Scientist: The target is holo-[acyl-carrier-protein] synthase from Caldicellulosiruptor bescii: MIFNIGIDVVEVDRFKDMKRFDEFLKRVFTSCELEYIKQKRYNPETIAGYFAAKEAVAKALSTGVVFCFKDIEIQKGKTGCPMVKLYNRAEALCFELGIKNIVVSISHQKSVAVAVAIAEK

The starting antibody Fv, numbered sequentially along each chain, is: VH: QVQLVQSGAEVKKPGSSVKVSCKASGYNIEDYGISWVRQAPGQGLEYLGIIYSLIDTTNYNEKFKGRVTITADKSTSTAYMELSSLRSEDTAVYYCARTAFDDYYSDDPIDVWGQGTMVTVSS VL: DVVMTQSPLSLPVTLGQPASISCRSSQHLVPGKSFAQLYWFQQRPGQSPRRLIYKVSNRDSGVPDRFSGSGSGTDFTLKISRVEAEDVGVYYCMQMLQYPLTFGQGTKLEIK

This is the structural model for those sequences.
């Protein structure tokens, strides 16, 4: 049963000349995500895709819940498809709402990244 | 010293718009959220919305959706709240407030409010 | 929306006596094992609000230790162990678990 859906679109250019880039990365991404982003040589498309995915998951979990983006971790599965791991407040919210699973899909072109997240009961 | 300084009082006619500024000093405006809250005369506090300028994320109270726009100019360390289609019931003091409840942005529990901006809507 | 209900709305207190303000939420504010996202503000006459307590029970910097917060789930309390003249004002609870952020109606504390 679908609880909710979240969609987000992020412009790739945001991450090409960002003034406080290191602080943004530290505030938004988990250490695992940062290692992957570093492995991809800080490719703006990769960053935009992961950020869009985190925003999409946040929207799917919440019609108004306040929590930090580090509580939502985007991981690569063996086939390269993105997977979602939740921590802290986001994890607790899932238990309270009866959400059993969250799936995410990411797509991008040169100028934009799009992510869709579906929270399932 | 962390400080939020708001623009001056405004008198507006119904149907017009108002844009209130909130200049942050003593910290980097991108490290916290800036919330906007209003208080009608003799009334309690009412949330309008929030902006996190580091990540360009906003949230608006559905009650005001379509009428409220919250923005930030990082280069001047200033947040803005614009309320359109003003009505007499929008007469209130409008506050900006640094939102220190986001655990991953700060270990400092300091809560800072602007001095407030009186907006009077009268025909 | 999460509704925050305060009682009493008017609280006359004799100097030096304790005061207690109740705040109840329409839904649980504790997501799992995390701290509840419940905050207390003080608004002295003619001033902007000031945060007193964050995350139920943590005093902000410069807040006297006569102020304490407690509670869990849906029921929260602000206590002042000995009321002083400077404590006159309106006290608001606020939840930050869900948007929109919502406040209680306010409790006006006055010296008898």
């Amino acid at each position: 049963m679908i609880f909710n859906i979240g969609i987000d679109v992020v412009e790739v250019d945001r991450f090409k000349d960002m003034k406080r880039f290191d602080e943004f990365l530290k505030r938004v991404f988990t250490s695992c995500e940062l290692e992957y982003i570093k492995q991809k040589r800080y490719n703006p498309e990769t960053i935009a895709g992961y950020f869009a995915a985190k925003e999409a998951v946040a929207k799917a979990l919440s019609t108004g819940v306040v929590f930090c983006f580090k509580d939502i971790e985007i991981q690569k599965g063996k086939t390269g498809c993105p997977m979602v791991k939740l921590y802290n407040r986001a994890e607790a919210l899932c238990f309270e709402l009866g959400i059993k699973n969250i799936v995410v899909s990411i797509s991008h072109q040169k100028s934009v990244a799009v992510a869709v997240a579906i929270a399932e009961k | 010293q962390v400080q939020l300084v708001q623009s001056g009082a405004e008198v507006k006619k119904p149907g017009s718009s108002v844009k209130v500024s909130c200049k942050a000093s003593g910290y980097n405006i991108e490290d916290y959220g800036i919330s906007w809250v209003r208080q009608a005369p003799g009334q309690g506090l009412e949330y309008l919305g929030i902006i996190y300028s580091l990540i360009d994320t906003t949230n608006y109270n559905e009650k005001f959706k379509g009428r409220v726009t919250i923005t930030a100019d990082k280069s001047t360390s200033t947040a803005y709240m614009e309320l359109s289609s003003l009505r007499s019931e929008d007469t209130a003091v409008y506050y900006c407030a640094r939102t220190a409840f986001d655990d991953y942005y700060s270990d400092d529990p300091i809560d800072v409010w602007g001095q407030g901006t009186m907006v009077t809507v009268s025909s | 929306d999460v509704v925050m209900t305060q009682s009493p709305l008017s609280l006359p207190v004799t100097l030096g006596q304790p005061a207690s303000i109740s705040c109840r939420s329409s839904q649980h504010l504790v997501p799992g094992k995390s701290f509840a996202q419940l905050y207390w503000f003080q608004q002295r006459p003619g001033q902007s609000p000031r945060r007193l307590i964050y995350k139920v029970s943590n005093r902000d910097s410069g807040v006297p230790d006569r102020f304490s917060g407690s509670g869990s789930g849906t029921d929260f309390t602000l206590k002042i162990s000995r009321v002083e003249a400077e404590d006159v004002g309106v006290y608001y609870c606020m939840q930050m678990l869900q948007y929109p952020l919502t406040f209680g109606q306010g409790t006006k504390l006055e010296i008898k």

All structures and binding effects discussed here are computed predictions, not measurements.

The first round is H:p.Asp102Pro, in CDR-H3. What does it do?

Colleague: H:Asp102 only grazes the target's Cys68. With proline the design ranks better and becomes the current lead. Proline lightly brushes Val66, Phe67 and Cys68 (unprefixed residues are the target's). H:Tyr104 gains a hydrogen bond to Asp71 and packing against Arg89, while L:Pro31 and L:Gln37 lose contact with Arg89. A stiffer loop may position the tyrosine better.

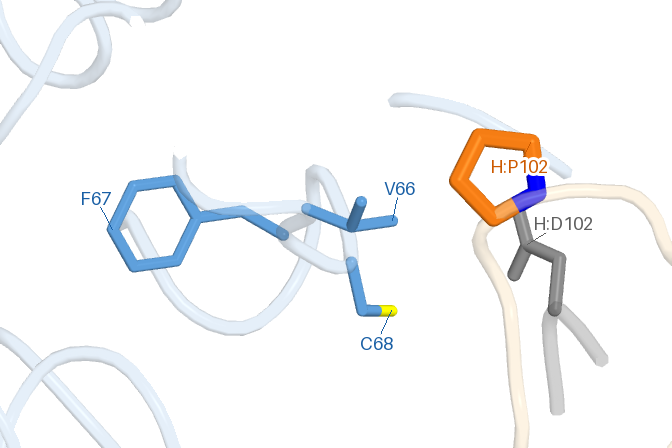
H:p.Asp102Pro beside Val66, Phe67 and Cys68, with the old side chain gray, the new one orange and target residues blue. The close-ups each come from a single predicted structure, whose polar contacts are dashed; the text counts only contacts that most of the models share.

Scientist: What about H:p.Asn28Thr/L:p.Lys33Asn, in CDR-H1 and CDR-L1?

Colleague: H:Asn28 rests against Arg20, and L:Lys33 has no lasting contact. The ranking is essentially unchanged, so the lead stays. Threonine still meets Arg20, the new asparagine skims Asn88, and L:Pro31 regains Arg89, apparently to little net effect.

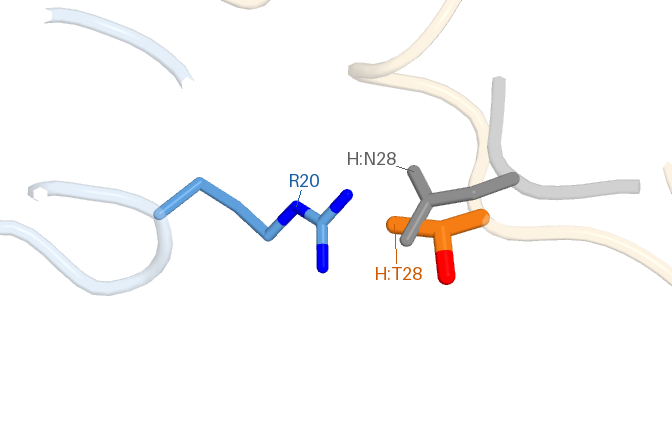
H:p.Asn28Thr beside Arg20.

Scientist: And L:p.Pro31Leu, in CDR-L1?

Colleague: In the current lead, this proline scarcely reaches Glu96. The modelled interface improves, and the mutation is carried forward. Leucine nestles against Val65, Arg89, Ala92, Leu93 and Glu96, while L:Gln37 recovers packing on Arg89 and H:Tyr104 loses it. The larger hydrophobic side chain probably covers a mostly helical patch that proline leaves open.

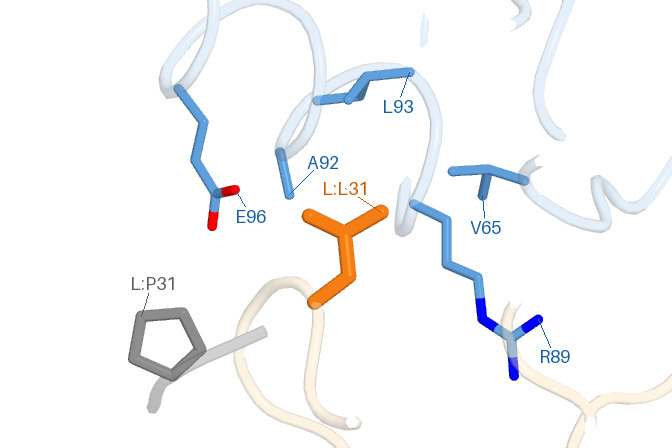
L:p.Pro31Leu among Val65, Arg89, Ala92, Leu93 and Glu96, with the old binder laid onto the new pose.

Scientist: How does H:p.Glu30Asp/H:p.Leu54Ile fare?

Colleague: H:Glu30, in CDR-H1, lies against Arg20, and H:Leu54, in CDR-H2, against the helical residues Glu23, Phe24 and Arg27. The pair ranks worse and is dropped. The shorter aspartate hardly reaches Arg20 and isoleucine loses Arg27, though H:Tyr104 picks up Asn88. Either mutation could be responsible.

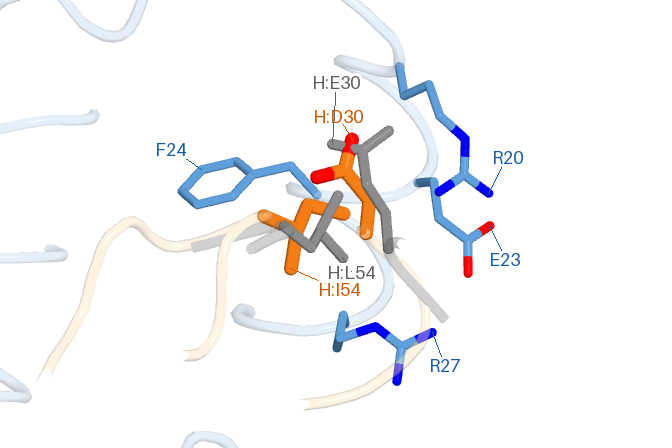
H:p.Glu30Asp/H:p.Leu54Ile with Arg20, Glu23, Phe24 and Arg27.

Scientist: What happens with H:p.Tyr105Asp, in CDR-H3?

Colleague: The tyrosine has no stable contact with the target. Its replacement is predicted to be tolerated, without displacing the lead. Aspartate finds no partner either, which probably explains the indifference, although neighbouring residues gain some packing and H:Asp31 loses its backbone hydrogen bond to Arg27.

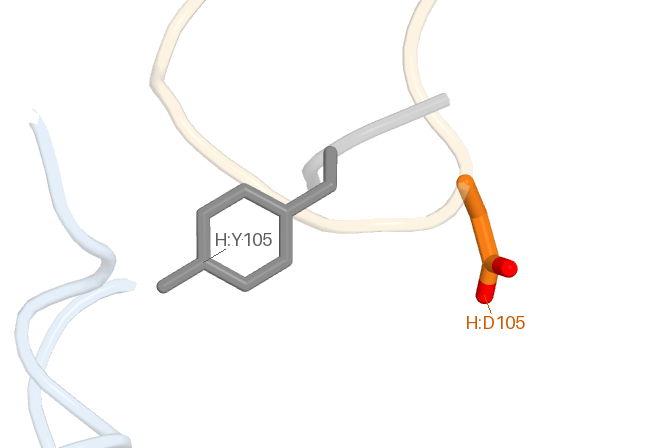
H:p.Tyr105Asp, with the old binder laid onto the new pose and no target residue close enough to draw.

Scientist: And H:p.Leu54Val?

Colleague: Leucine spans Glu23, Phe24 and Arg27. Predicted affinity decreases sharply, so leucine stays. Valine retains only Phe24, and is probably too short to reach the aliphatic stems of the two charged residues.

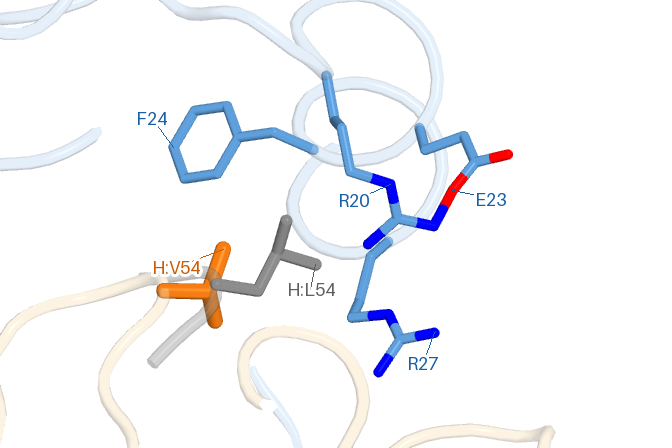
H:p.Leu54Val with Arg20, Glu23, Phe24 and Arg27.

Scientist: What does H:p.Asp31Asn do in CDR-H1?

Colleague: The aspartate forms a salt bridge with Arg20 and a backbone hydrogen bond to Arg27, but sits near the like-charged Glu23. The modelled interface deteriorates, and the lead is unchanged. Asparagine keeps the backbone bond but offers Arg20 only a neutral hydrogen bond. The salt bridge seems worth more than relief from repulsion.

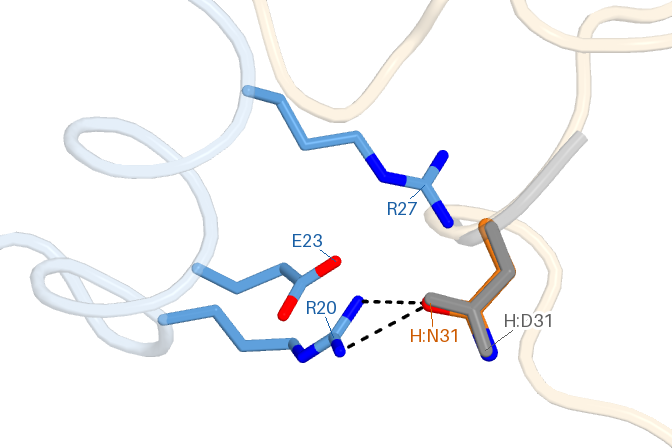
H:p.Asp31Asn with Arg20, Glu23 and Arg27.

Scientist: How about L:p.Leu31Tyr?

Colleague: Leucine covers Val65, Arg89, Ala92, Leu93 and Glu96. Tyrosine ranks about level, so the lead keeps leucine. The ring reaches all of these except Ala92, suggesting that the patch accepts either aliphatic or aromatic bulk.

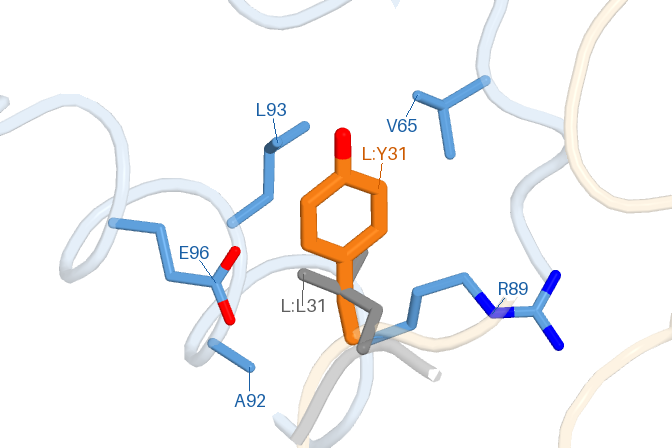
L:p.Leu31Tyr among Val65, Arg89, Ala92, Leu93 and Glu96.

Scientist: What comes of H:p.Leu54Tyr?

Colleague: Leucine sits against Glu23, Phe24 and Arg27. The variant ranks far worse and is set aside. Tyrosine holds only Arg27. That arginine gains a backbone hydrogen bond from H:Glu30, but loses the one from H:Asp31 and a salt bridge with H:Asp103. The ring may be too bulky to sit where leucine does.

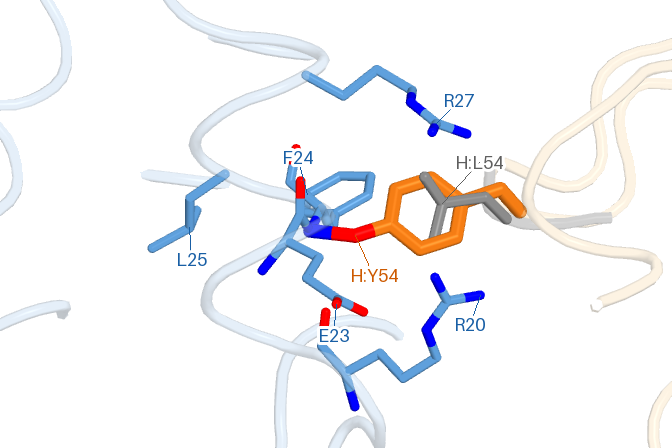
H:p.Leu54Tyr with Arg20, Glu23, Phe24, Leu25 and Arg27.

Scientist: And next door in CDR-H2, H:p.Ile55Gly?

Colleague: Isoleucine presses against Phe24 and Phe69, and its backbone hydrogen-bonds to Arg14. Glycine is predicted to be severely damaging and is not kept. The variant cannot be placed reliably on the target, so its contacts are unknown. Presumably it loses a hydrophobic anchor and loosens the loop.

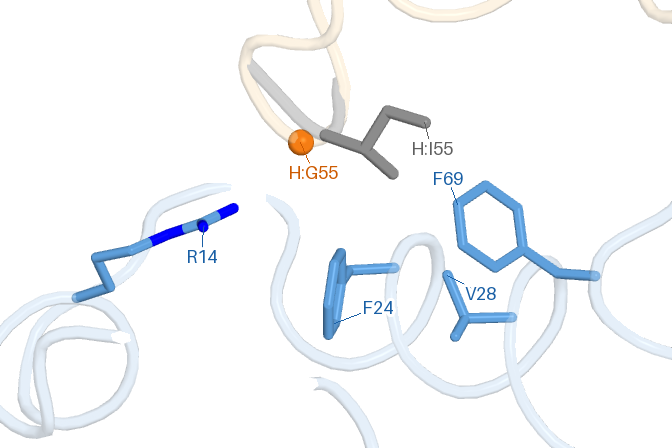
H:p.Ile55Gly with Arg14, Phe24, Val28 and Phe69, the variant laid onto the earlier design's pose.

Scientist: What about H:p.Asp108Gly/L:p.Gln37Asp?

Colleague: H:Asp108, in CDR-H3, has no persistent contact, while L:Gln37, in CDR-L1, leans on Arg89 and hydrogen-bonds to it. Predicted affinity increases, making this the current lead. L:Asp37 forms a salt bridge with Arg89, and the glycine still has no steady partner. H:Pro102 gains packing on Val66, and H:Tyr104 on Asp71 and Asn88, while Arg27 loses its bonds to H:Asp31 and H:Asp103. The new charge pair is a plausible cause, but glycine may also let CDR-H3 settle differently, and this round cannot separate them.

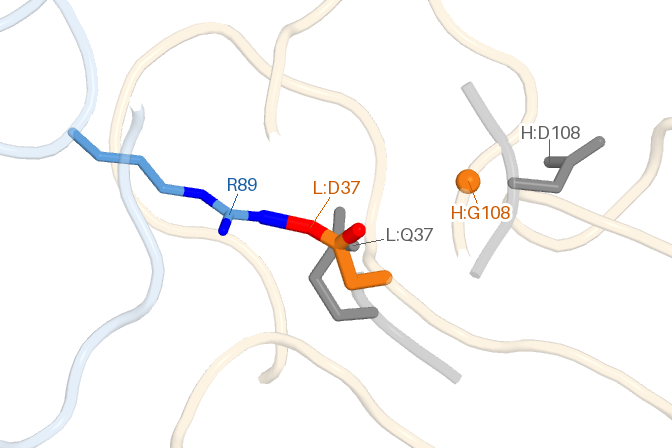
H:p.Asp108Gly/L:p.Gln37Asp, shown with Arg89.

Scientist: How does H:p.Tyr104Lys, in CDR-H3, compare?

Colleague: The tyrosine lies against Asp71, Asn88 and Arg89, hydrogen-bonding to Asp71 and the Arg89 backbone. Lysine ranks worse, so tyrosine remains. The lysine merely brushes Cys68, and H:Leu54 and H:Pro102 lose packing, although CDR-H1 gains salt bridges to Arg20 and Arg27. A flexible cation apparently cannot replace a ring that both packs and hydrogen-bonds.

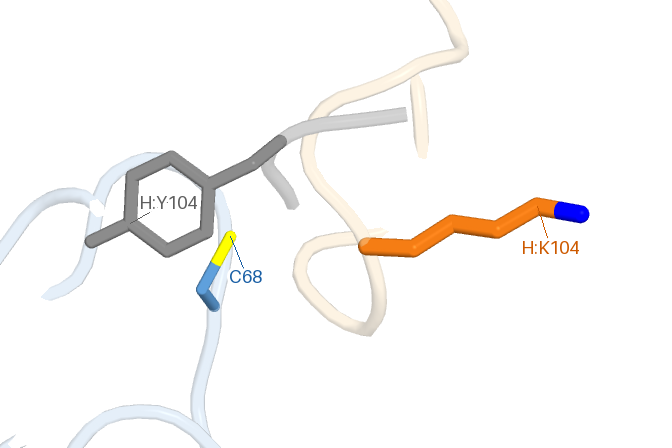
H:p.Tyr104Lys near Cys68, with the old binder laid onto the new pose.

Scientist: And L:p.Met96Phe/L:p.Tyr99Leu, in CDR-L3?

Colleague: Both residues touch Val66, and L:Tyr99 shares a main-chain hydrogen bond with Gly64. Predicted affinity decreases, and neither mutation is kept. The same contacts persist, so they do not explain the result or show which mutation matters.

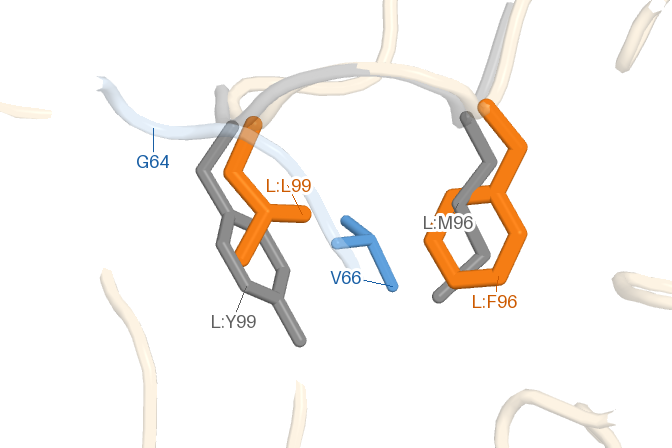
L:p.Met96Phe/L:p.Tyr99Leu with Gly64 and Val66.

Scientist: What does H:p.Phe101Glu do in CDR-H3?

Colleague: The phenylalanine rests on Arg27. This mutation is predicted to be damaging and is left out. Glutamate still lies against Arg27 but forms no salt bridge with it. CDR-H1 gains bridges to Arg20 and Arg27, while H:Tyr104 loses Asp71 and its packing on Arg89. The phenylalanine may help hold the loop in place.

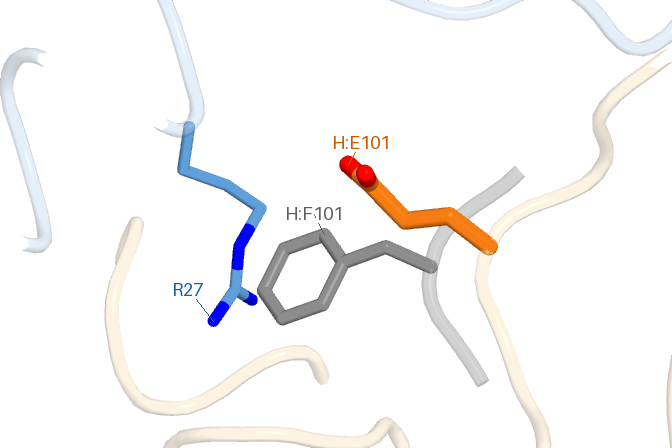
H:p.Phe101Glu beside Arg27.

Scientist: How about L:p.Leu97Asp, in CDR-L3?

Colleague: Leucine contacts Arg89 and pairs backbone to backbone with Val66. The modelled interface deteriorates, so the lead stands. Aspartate keeps the backbone bond and forms a salt bridge with Arg89, but L:Leu31 loses Ala92 and L:Gln98 loses its hydrogen bond to the Thr63 backbone. With L:Asp37 already serving Arg89, another acid probably adds too little to offset those losses.

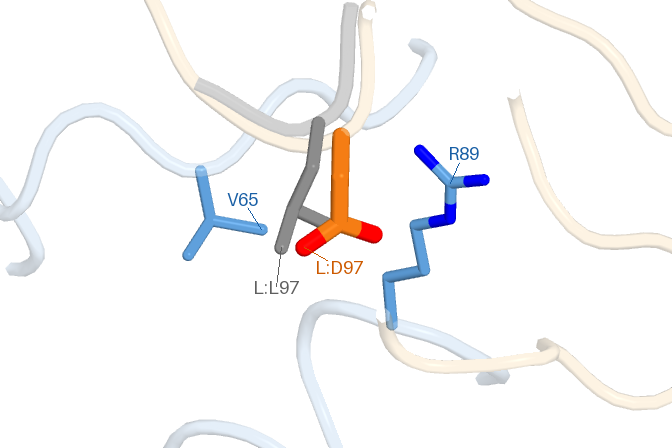
L:p.Leu97Asp with Val65 and Arg89.

Scientist: What does H:p.Leu54Tyr do in the current lead?

Colleague: Leucine still spans Glu23, Phe24 and Arg27. Predicted affinity decreases steeply, and leucine is retained. This time tyrosine meets Glu23 and Phe24 and hydrogen-bonds to the backbones of Arg20 and Phe24, but misses Arg27. In neither background does it reproduce leucine's full packing, which suggests a shape mismatch.

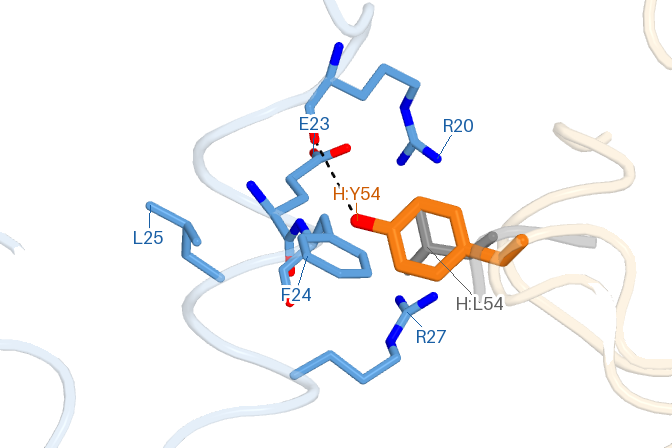
H:p.Leu54Tyr with Arg20, Glu23, Phe24, Leu25 and Arg27.

Scientist: And H:p.Ile55Trp?

Colleague: Isoleucine contacts Phe24 and Phe69, with its backbone bonded to Arg14. Tryptophan ranks worse and is not adopted. It keeps those contacts and adds Val28 and Phe51, so contacts alone do not explain the outcome. Crowding is one possibility.

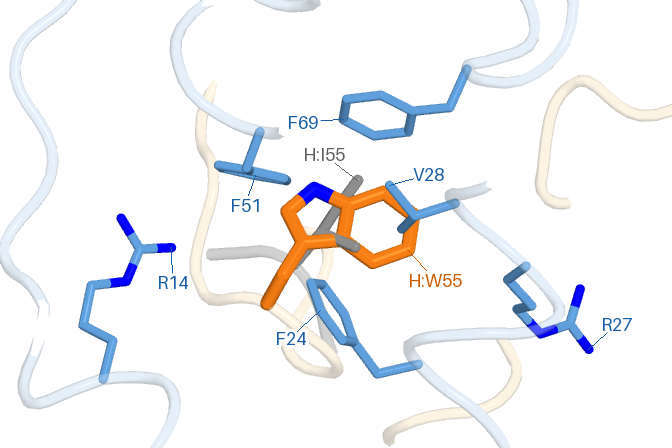
H:p.Ile55Trp with Arg14, Phe24, Arg27, Val28, Phe51 and Phe69.

Scientist: Which design is best overall?

Colleague: The one carrying H:p.Asp102Pro/H:p.Asp108Gly/L:p.Pro31Leu/L:p.Gln37Asp. It ranks far better than the start, and its interface is predicted with confidence: VH: QVQLVQSGAEVKKPGSSVKVSCKASGYNIEDYGISWVRQAPGQGLEYLGIIYSLIDTTNYNEKFKGRVTITADKSTSTAYMELSSLRSEDTAVYYCARTAFPDYYSDGPIDVWGQGTMVTVSS VL: DVVMTQSPLSLPVTLGQPASISCRSSQHLVLGKSFADLYWFQQRPGQSPRRLIYKVSNRDSGVPDRFSGSGSGTDFTLKISRVEAEDVGVYYCMQMLQYPLTFGQGTKLEIK

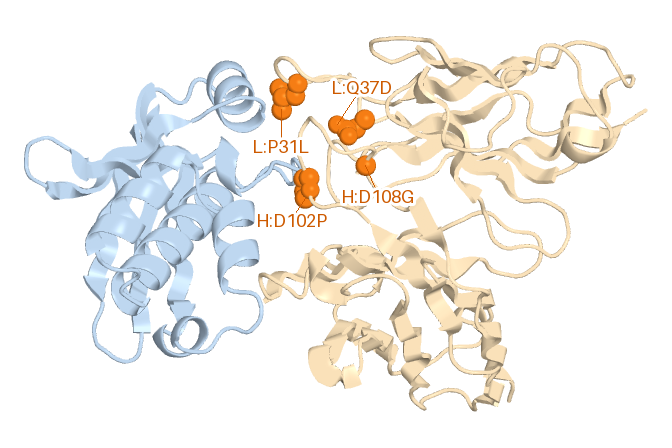
The whole final complex, with the target pale blue, the binder pale orange and side chains that differ from the start as orange spheres.

Scientist: So what does this target want from a binder?

Colleague: Around Phe24, the predictions favor medium-sized aliphatic side chains, H:Leu54 and H:Ile55, flanked by acids: H:Asp31 for Arg20 and H:Asp56 for Arg14. In CDR-H3 they favor aromatic H:Phe101 on Arg27, rigid H:Pro102 by Val66 and Cys68, and H:Tyr104 between Asp71 and Arg89.

On the light chain they favor leucine or tyrosine at position 31 and, at least alongside H:Gly108, an acidic L:Asp37 facing Arg89. CDR-L3 does best as it stands, hydrogen-bonding to the backbone of the loop from Thr63 to Val66.

They argue against much smaller or bulkier residues at H:Leu54 and H:Ile55, against neutralizing H:Asp31, and against putting charges in place of H:Phe101, H:Tyr104 or L:Leu97, even with an opposite charge nearby.